This site on an SPX domain-containing protein from Batrachochytrium dendrobatidis poses a mixed chemical problem. Its helices expose nonpolar side chains among acidic, basic and polar ones, with a loop alongside. A binder, here a 115-residue nanobody, must cover greasy surface without stranding the charges nearby.

Target: MSAEVSTPTASTSGGSTGGPEYPEFPTPEGLEEYCSPFDDVEVSYIDKIAQGQIKINENFEKSSSKRHELDLQKKLLEELEKHFEILSQIPDDGLDTVQFELETEREALAKLEKELQKLSDEAMVLIGKNMGYKKTLRKYLGLVPSGEGEVPKLGDYPGYTECYEYLFAVFSQ

Starting binder: QVQLVESGGGLVQAGGSLRLSCAASGFTSKYNFEAWYRQAPGKEREWVAAISGNGVITKYADSVKGRFTISRDNAKNTVYLQMNSLKPEDTAVYYCYVDSFFDYWGQGTQVTVSA

Computed backbone of the complex, before any changes:
Amino acid sequence: MSAEVSTPTASTSGGSTGGPEYPEFPTPEGLEEYCSPFDDVEVSYIDKIAQGQIKINENFEKSSSKRHELDLQKKLLEELEKHFEILSQIPDDGLDTVQFELETEREALAKLEKELQKLSDEAMVLIGKNMGYKKTLRKYLGLVPSGEGEVPKLGDYPGYTECYEYLFAVFSQ
Amino acid sequence: QVQLVESGGGLVQAGGSLRLSCAASGFTSKYNFEAWYRQAPGKEREWVAAISGNGVITKYADSVKGRFTISRDNAKNTVYLQMNSLKPEDTAVYYCYVDSFFDYWGQGTQVTVSA
């Protein structure tokens, strides 16, 4: 039974016992070994798809890290708001300092939210481009929808997985 | 192999609500991008809403912002589309999509919004 292959990730590379290191760029030997069913145009699109997925994975790692920073910033603000509430109930000249810290940290939170939004917008562009490359490759391979609405799967096309995984590994190291 | 099964479609009057579900069987990745698309008769399939596999990124088409909400339940490996304030223009077949190595599509579920 053929196992379904998950999308490789950059964060899971390395540490493999006995696995070969990949060159910095695809070699003629590697292309012949792993991509031989495909002509140059088809390989160029598999390459675009693999490199596109690497960029998507990197974006998702950045967005996950940014979400973590945002969560920490929210917790900091919750603590400062508690401190401000306490100080507002007593006669103390420390209130202006905490108020300044609150505004500063609110501005930092707004910046993190904007950065996360930017990563989200970039992800949509990357995914849209990758879908376009896949659509174009399907046309080159002669894969047409079976009935209305059904899209042929590239992963079922003979040799696609081997070529894709080679190109992904080369560019994700 | 991943299979996607949509449910929750049906007939509803304008202003009503529906909740679509997309259950995935098999392993999915935090690097997947999961989306709902829709296709009205005679029109091109259009994107509606999306969520990253790690749940951090959500995006909506302008035509549905404020009315539709995408979410996911990691324990059930299911993506939801809550559709409120439905309009006749929302009538379409709704497809679940996972952008991964293999590009999985569901079979589609019909949503019909009557005036």

All structures and outcomes here are computed predictions, and none is measured in an assay. Numbering is sequential along each chain rather than by an antibody scheme, and mutations are always in the binder.

## Trial 1

In CDR2, V56 rests against target S63, R67 and L116, while T58 grazes target S120. Do V56→K and T58→S impair predicted binding?

Result: Yes, severely, and the start remains the running best. The variant has no reliable placement. Lysine may be repelled by target R67, though the mutations are not separated.

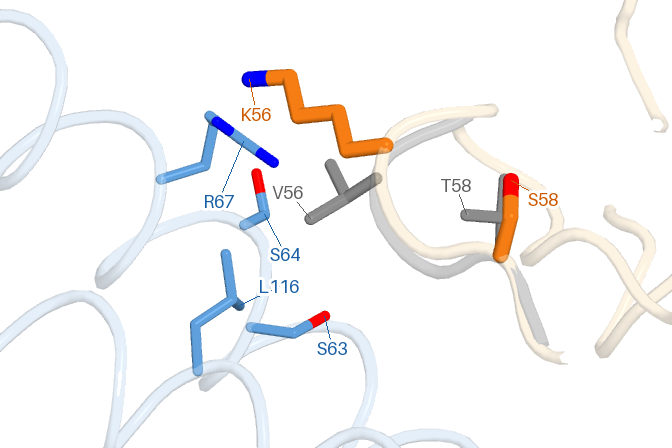
V56→K and T58→S laid onto the earlier pose near target S63, R67 and L116, with old side chains gray, new ones orange and target residues blue. Only one of the repeated predictions is pictured each time, with dashes for its possible hydrogen bonds; the text counts only contacts that most of the models share.

## Trial 2

Binder N32 and T58 brush target F60 and S120, respectively. The S100 backbone hydrogen-bonds to target K134, and Y104 lies against target K153. Should a variant with N32→D, T58→S, S100→D and Y104→F bind worse than the running best?

Result: Yes, it is predicted to bind worse and is dropped. Its pose is uncertain, so contacts cannot explain why.

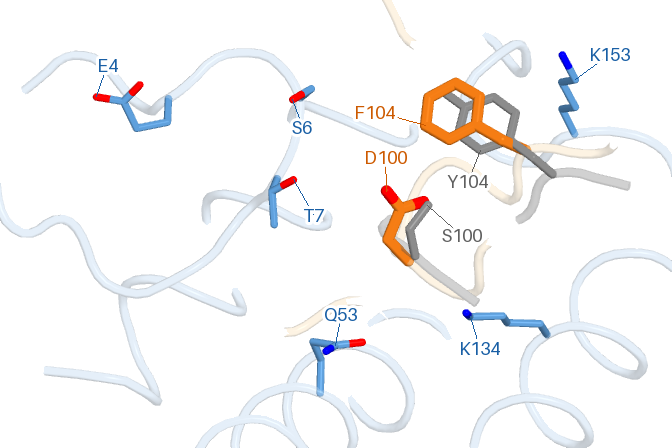
S100→D and Y104→F, with target Q53, K134 and K153.

## Trial 3

Binder I57 contacts target F60, S63 and S120, and K59 pairs with target D121 and touches M124. Binder S100 and D103 hold target K134, with D103 also reaching target R138. Tighter or looser binding after I57→M, K59→N, S100→P and D103→G?

Result: Much looser, by prediction, and no dependable pose emerges. Lost salt bridges or an altered CDR3 backbone could each contribute.

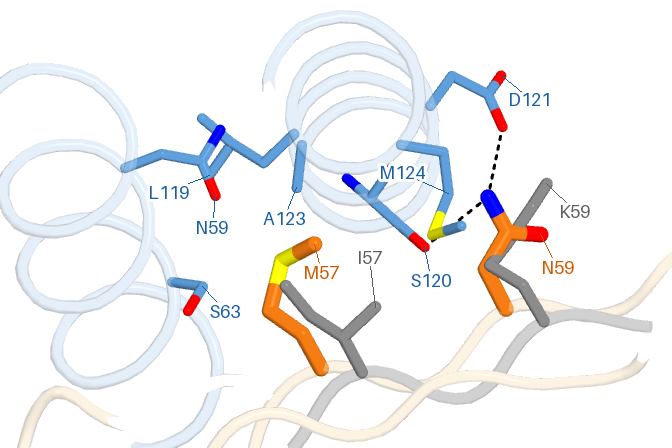
I57→M and K59→N, with target S63, S120, D121 and M124.

## Trial 4

In CDR3, F102 touches target V5 and G155. Imagine a binder that differs from the running best only by F102→I. How would its affinity compare?

Result: Predicted affinity is higher, making this the running best. I102 meets target L154, G155 and Y160, and binder F101 gains a backbone hydrogen bond to target Y160. The smaller, branched side chain probably fits here better than a ring.

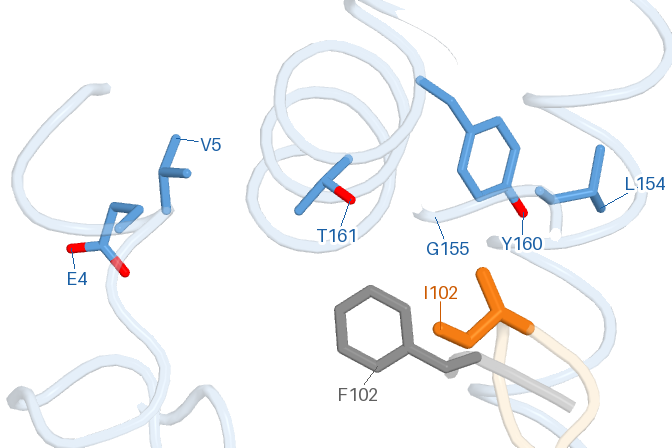
F102→I, with target V5, L154, G155 and Y160.

## Trial 5

Binder N32 grazes target F60, and K59 engages target D121 and M124. F101 lies against target Y160, T161 and Y164, and I102 against target L154, G155 and Y160. Do N32→A, K59→R, F101→W and I102→L compromise binding?

Result: No, the prediction improves, and all four carry forward. R59 keeps the salt bridge and adds a hydrogen bond to target S120, while binder N54 gains hydrogen bonds to target S63 and S64. W101 retains target T161 and Y164, and L102 retains target G155. The added polar contacts may help, but no single mutation can be credited.

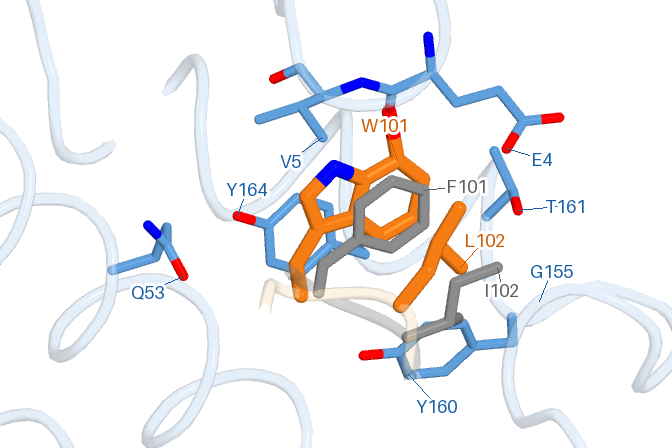
F101→W and I102→L, with target G155, Y160, T161 and Y164.

## Trial 6

In CDR1, Y31 contacts target Q53, N57, F60 and E61, and F33 covers target M124 and I127. V56 meets target S63, R67 and L116, and L102 meets target G155. Do Y31→T, F33→L, V56→L and L102→F impair binding?

Result: Yes, predicted binding is greatly impaired, with no trustworthy pose. Removing two CDR1 rings plausibly costs packing, although the other mutations may share the blame.

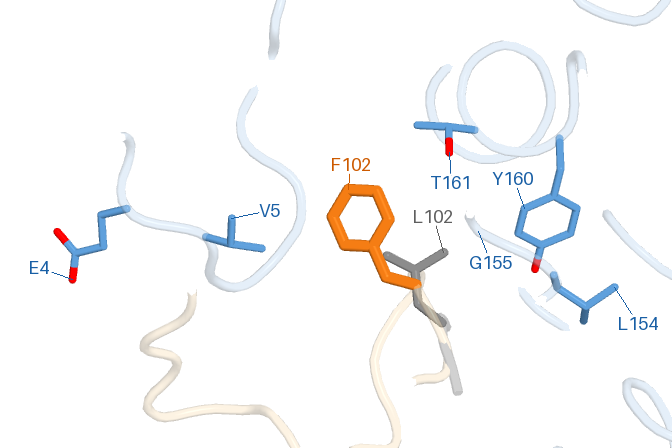
L102→F, with target L154, G155 and Y160.

## Trial 7

Y31 hydrogen-bonds to target E61, and N54 to target S63, S64 and the F60 backbone. Should the variant with Y31→E and N54→M bind worse than the running best?

Result: Yes, far worse in the prediction, and it cannot be placed with confidence. Glutamate may repel target E61, and methionine cannot reproduce asparagine's side-chain hydrogen bonds.

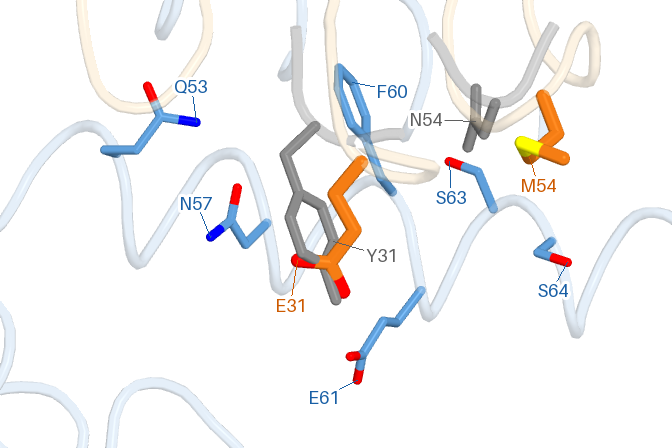
Y31→E and N54→M, with target F60, E61, S63 and S64.

## Trial 8

N54 engages target F60, S63 and S64, while D99 in CDR3 touches target M131 and forms a salt bridge with target K134. Tighter or looser binding after N54→P and D99→S?

Result: Modelled binding is much looser. P54 only skims target S64, while S99 hydrogen-bonds to target K134. Proline may hurt by removing hydrogen bonds and constraining CDR2, but its effect is not isolated.

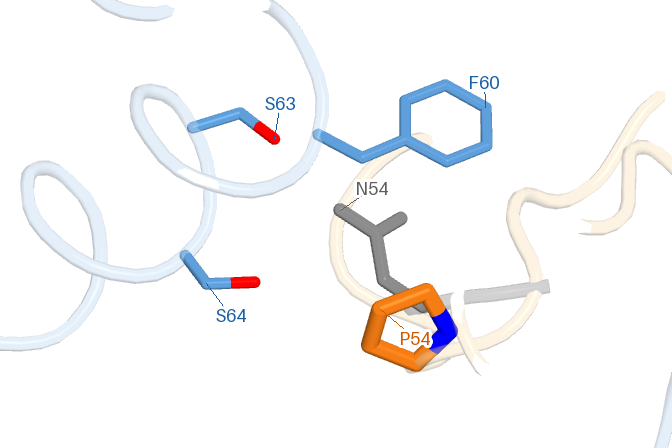
N54→P, with target F60, S63 and S64.

## Trial 9

Y31 spreads over target N57, F60 and E61, hydrogen-bonding to E61 and, through backbone, to target Q53. Imagine changing only Y31→S. How would affinity compare?

Result: Predicted affinity is far lower. Serine hardly reaches the helix, and the salt bridge from binder K30 to target E61 disappears too. Tyrosine's ring apparently supplies packing and reach that a small hydroxyl side chain cannot.

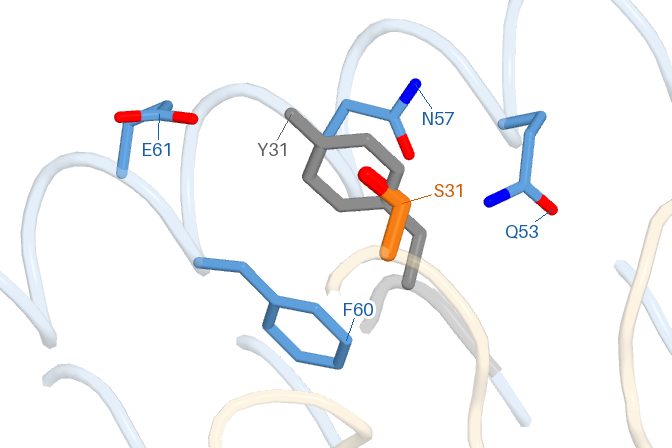
Y31→S, with target Q53, N57, F60 and E61.

## Trial 10

S29 in CDR1 makes no lasting contact with the target. Does S29→D compromise binding relative to the running best?

Result: Yes, computed binding weakens. D29 hydrogen-bonds to target S6 but sits near target E4, and binder N54 loses its hydrogen bond to target S63. Repulsion between the acids may outweigh the new bond.

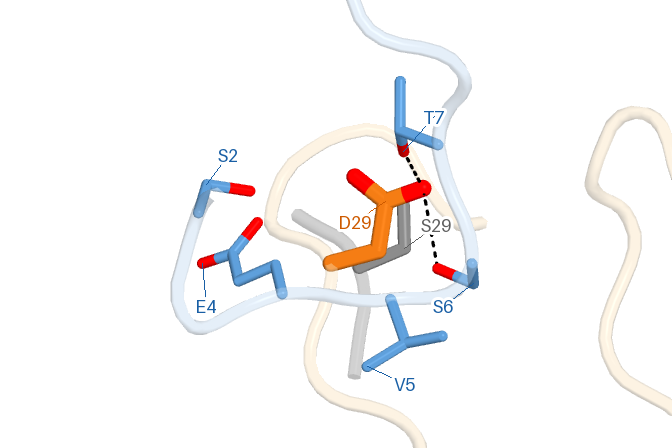
S29→D, with target E4 and S6.

## Trial 11

F33 rests on target M124 and I127, and G53 in CDR2 grazes target F60. Do F33→Y and G53→S impair binding?

Result: No, predicted binding improves, and both join the running best. Their own contacts stay much the same and do not explain the gain. Binder N54 adds a backbone hydrogen bond to target R67, and binder I57 trades target S120 for M124, so CDR2 may settle more favorably.

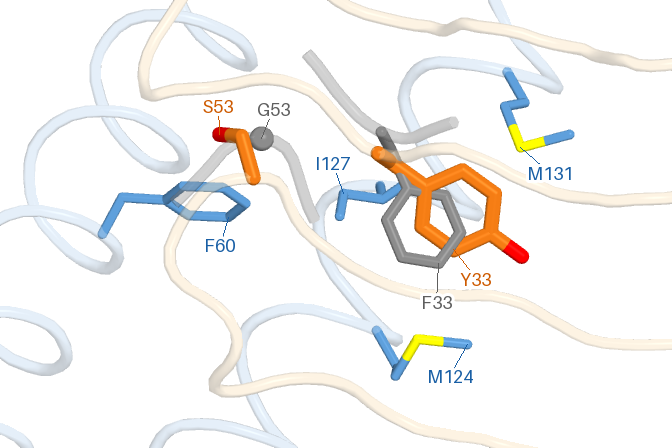
F33→Y and G53→S, with target F60, M124 and I127.

## Trial 12

K30 pairs with target E61, and G55 skims target R67. V56 contacts target S63, R67, L116 and S120, while L102 touches target G155 and Y160. Should K30→R, G55→R, V56→A and L102→F make binding worse?

Result: Yes, it is expected to be far worse. R30 keeps the salt bridge and F102 the same partners, but R55 finds no stable contact and A56 retains only target R67. Reduced packing at position 56 is one possible cause.

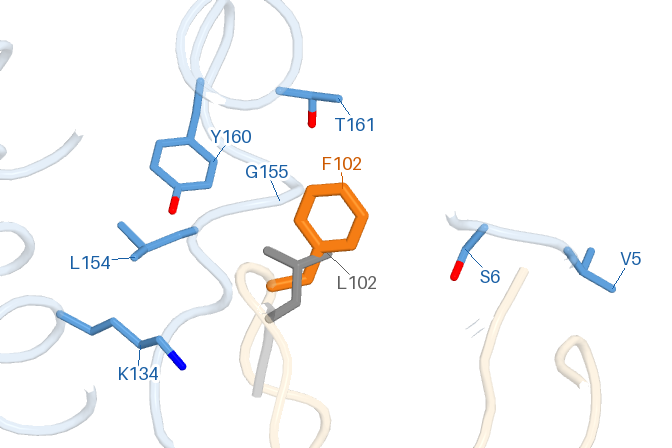
L102→F, with target G155 and Y160.

## Trial 13

K30 in CDR1 forms a salt bridge with target E61. Tighter or looser binding after K30→V?

Result: Far looser, as predicted, with no reliable pose. Valine is short and uncharged, which suggests that a positive charge reaching target E61 matters.

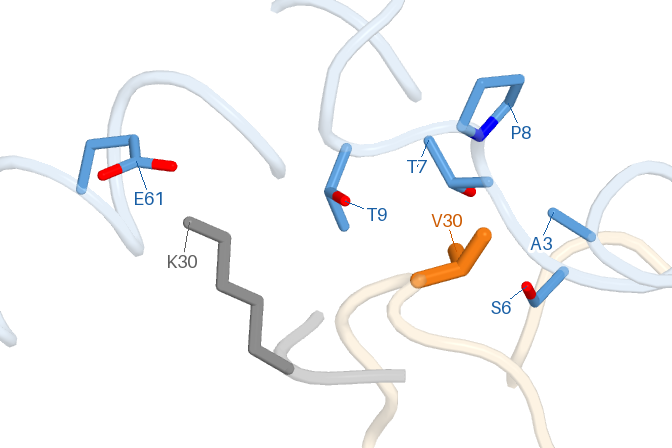
K30→V laid onto the earlier pose, with target T7, P8 and E61.

## Trial 14

Y31 contacts target T7, N57, F60 and E61, and Y33 covers target M124 and I127. Binder S52 and I57 touch target F60, with I57 also on target M124. Imagine a version with Y31→L, Y33→L, S52→G and I57→V. How would its affinity compare?

Result: Modelled affinity is much lower. The pose shifts, L31 keeps only target N57, and binder K30 loses its salt bridge, although L33 and V57 still pack against the target. The damage around target E61 echoes Y31→S and may explain part of the loss.

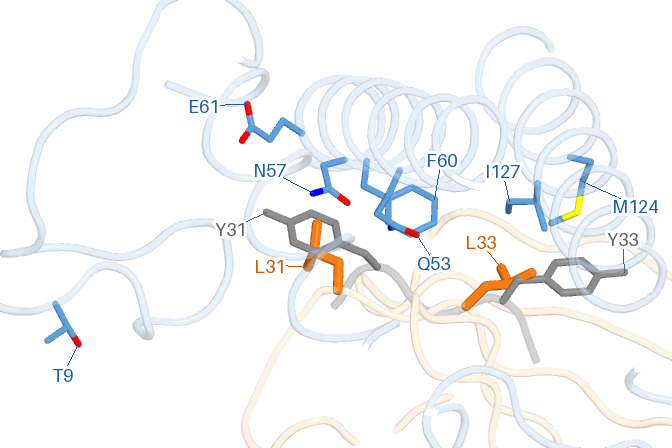
Y31→L and Y33→L, with target N57, F60, E61, M124 and I127.

## Trial 15

D99 forms a salt bridge with target K134. Does D99→Y compromise binding?

Result: No, it is a predicted improvement and becomes the running best. The pose shifts, and Y99 lies against target I56, I127, N130 and M131 while hydrogen-bonding to target Q53 and N130. Binder D103 now pairs with target K134. Tyrosine likely suits this patch because its ring covers nonpolar surface while its hydroxyl can serve polar neighbors.

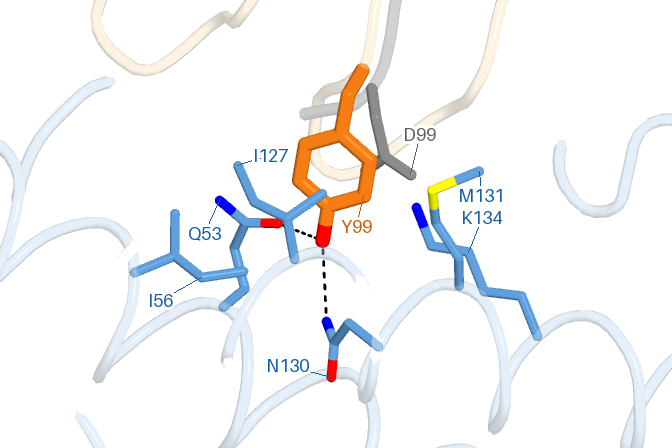
D99→Y, with target Q53, I56, I127, N130, M131 and K134.

## Trial 16

Y33 now contacts target F60, A123 and I127, and V56 contacts target S63 and R67. Do Y33→M and V56→T impair binding?

Result: Yes, predicted binding falls sharply. M33 loses target A123, and binder N54 leaves target F60, though T56 adds a hydrogen bond to target S63. A flexible chain may replace the ring poorly, but threonine could also contribute.

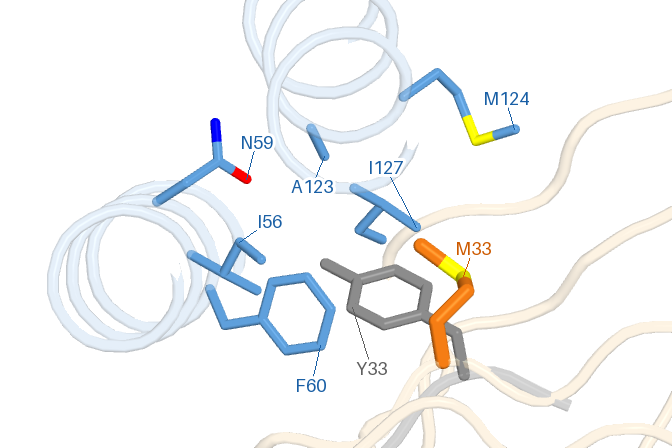
Y33→M, with target F60, A123 and I127.

## Trial 17

Y33 sits on target F60, A123 and I127, and D103 pairs with target K134. Should the variant with Y33→K and D103→E bind worse than the running best?

Result: Yes, it is predicted to bind far worse, and its pose is unresolved. Placing lysine's charge on nonpolar surface is probably costly, and the longer acid might fit target K134 less well.

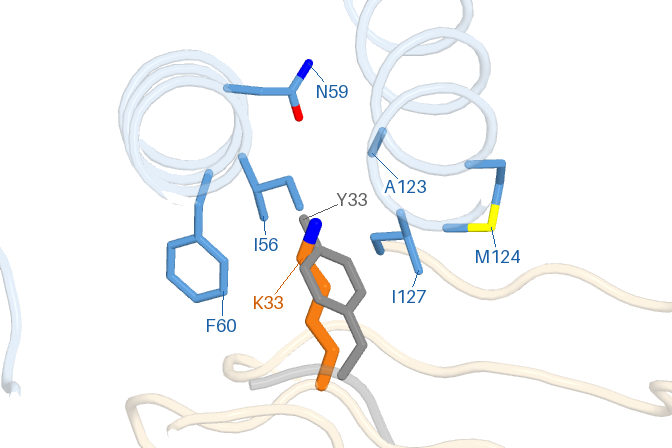
Y33→K laid onto the earlier pose, with target F60, A123 and I127.

## What the predictions favor

The overall best comes from trial 15 and is predicted to bind far better than the start. It carries N32→A, F33→Y, G53→S, K59→R, D99→Y, F101→W and F102→L, the last by way of isoleucine.

Final binder: QVQLVESGGGLVQAGGSLRLSCAASGFTSKYAYEAWYRQAPGKEREWVAAISSNGVITRYADSVKGRFTISRDNAKNTVYLQMNSLKPEDTAVYYCYVYSWLDYWGQGTQVTVSA

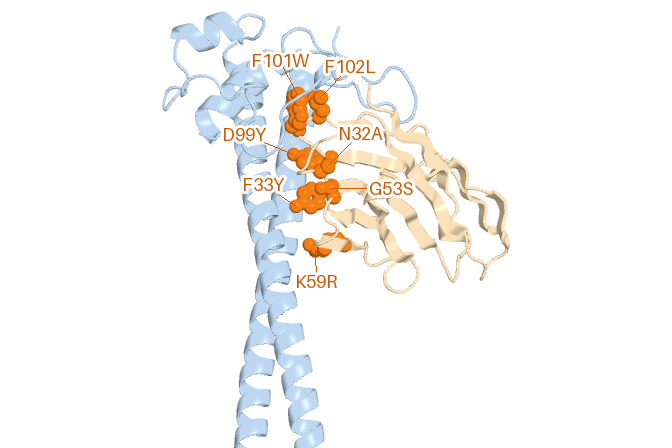
The final complex, with the target pale blue, the binder pale orange and side chains that differ from the start as orange spheres.

Single mutations give the clearest guidance. The predictions favor a positive side chain at binder position 30, facing target E61, and tyrosine at 31 across target N57, F60 and E61. They prefer tyrosine to aspartate at 99, against target I56, I127, N130 and M131, and an aliphatic side chain to phenylalanine at 102.

Combined mutations give weaker support to an aromatic ring at binder position 33 over target F60 and I127, asparagine at 54, and valine at 56 beside target S63 and R67. The same holds for arginine at 59 facing target D121, a large ring at 101 against target T161 and Y164, and aspartate at 103 facing target K134.

The predictions argue against shrinking binder Y31, removing the charge at 30, or placing an acid at 29 near target E4. More tentatively, they disfavor charges at binder packing positions 31, 33 and 56, and proline at 54.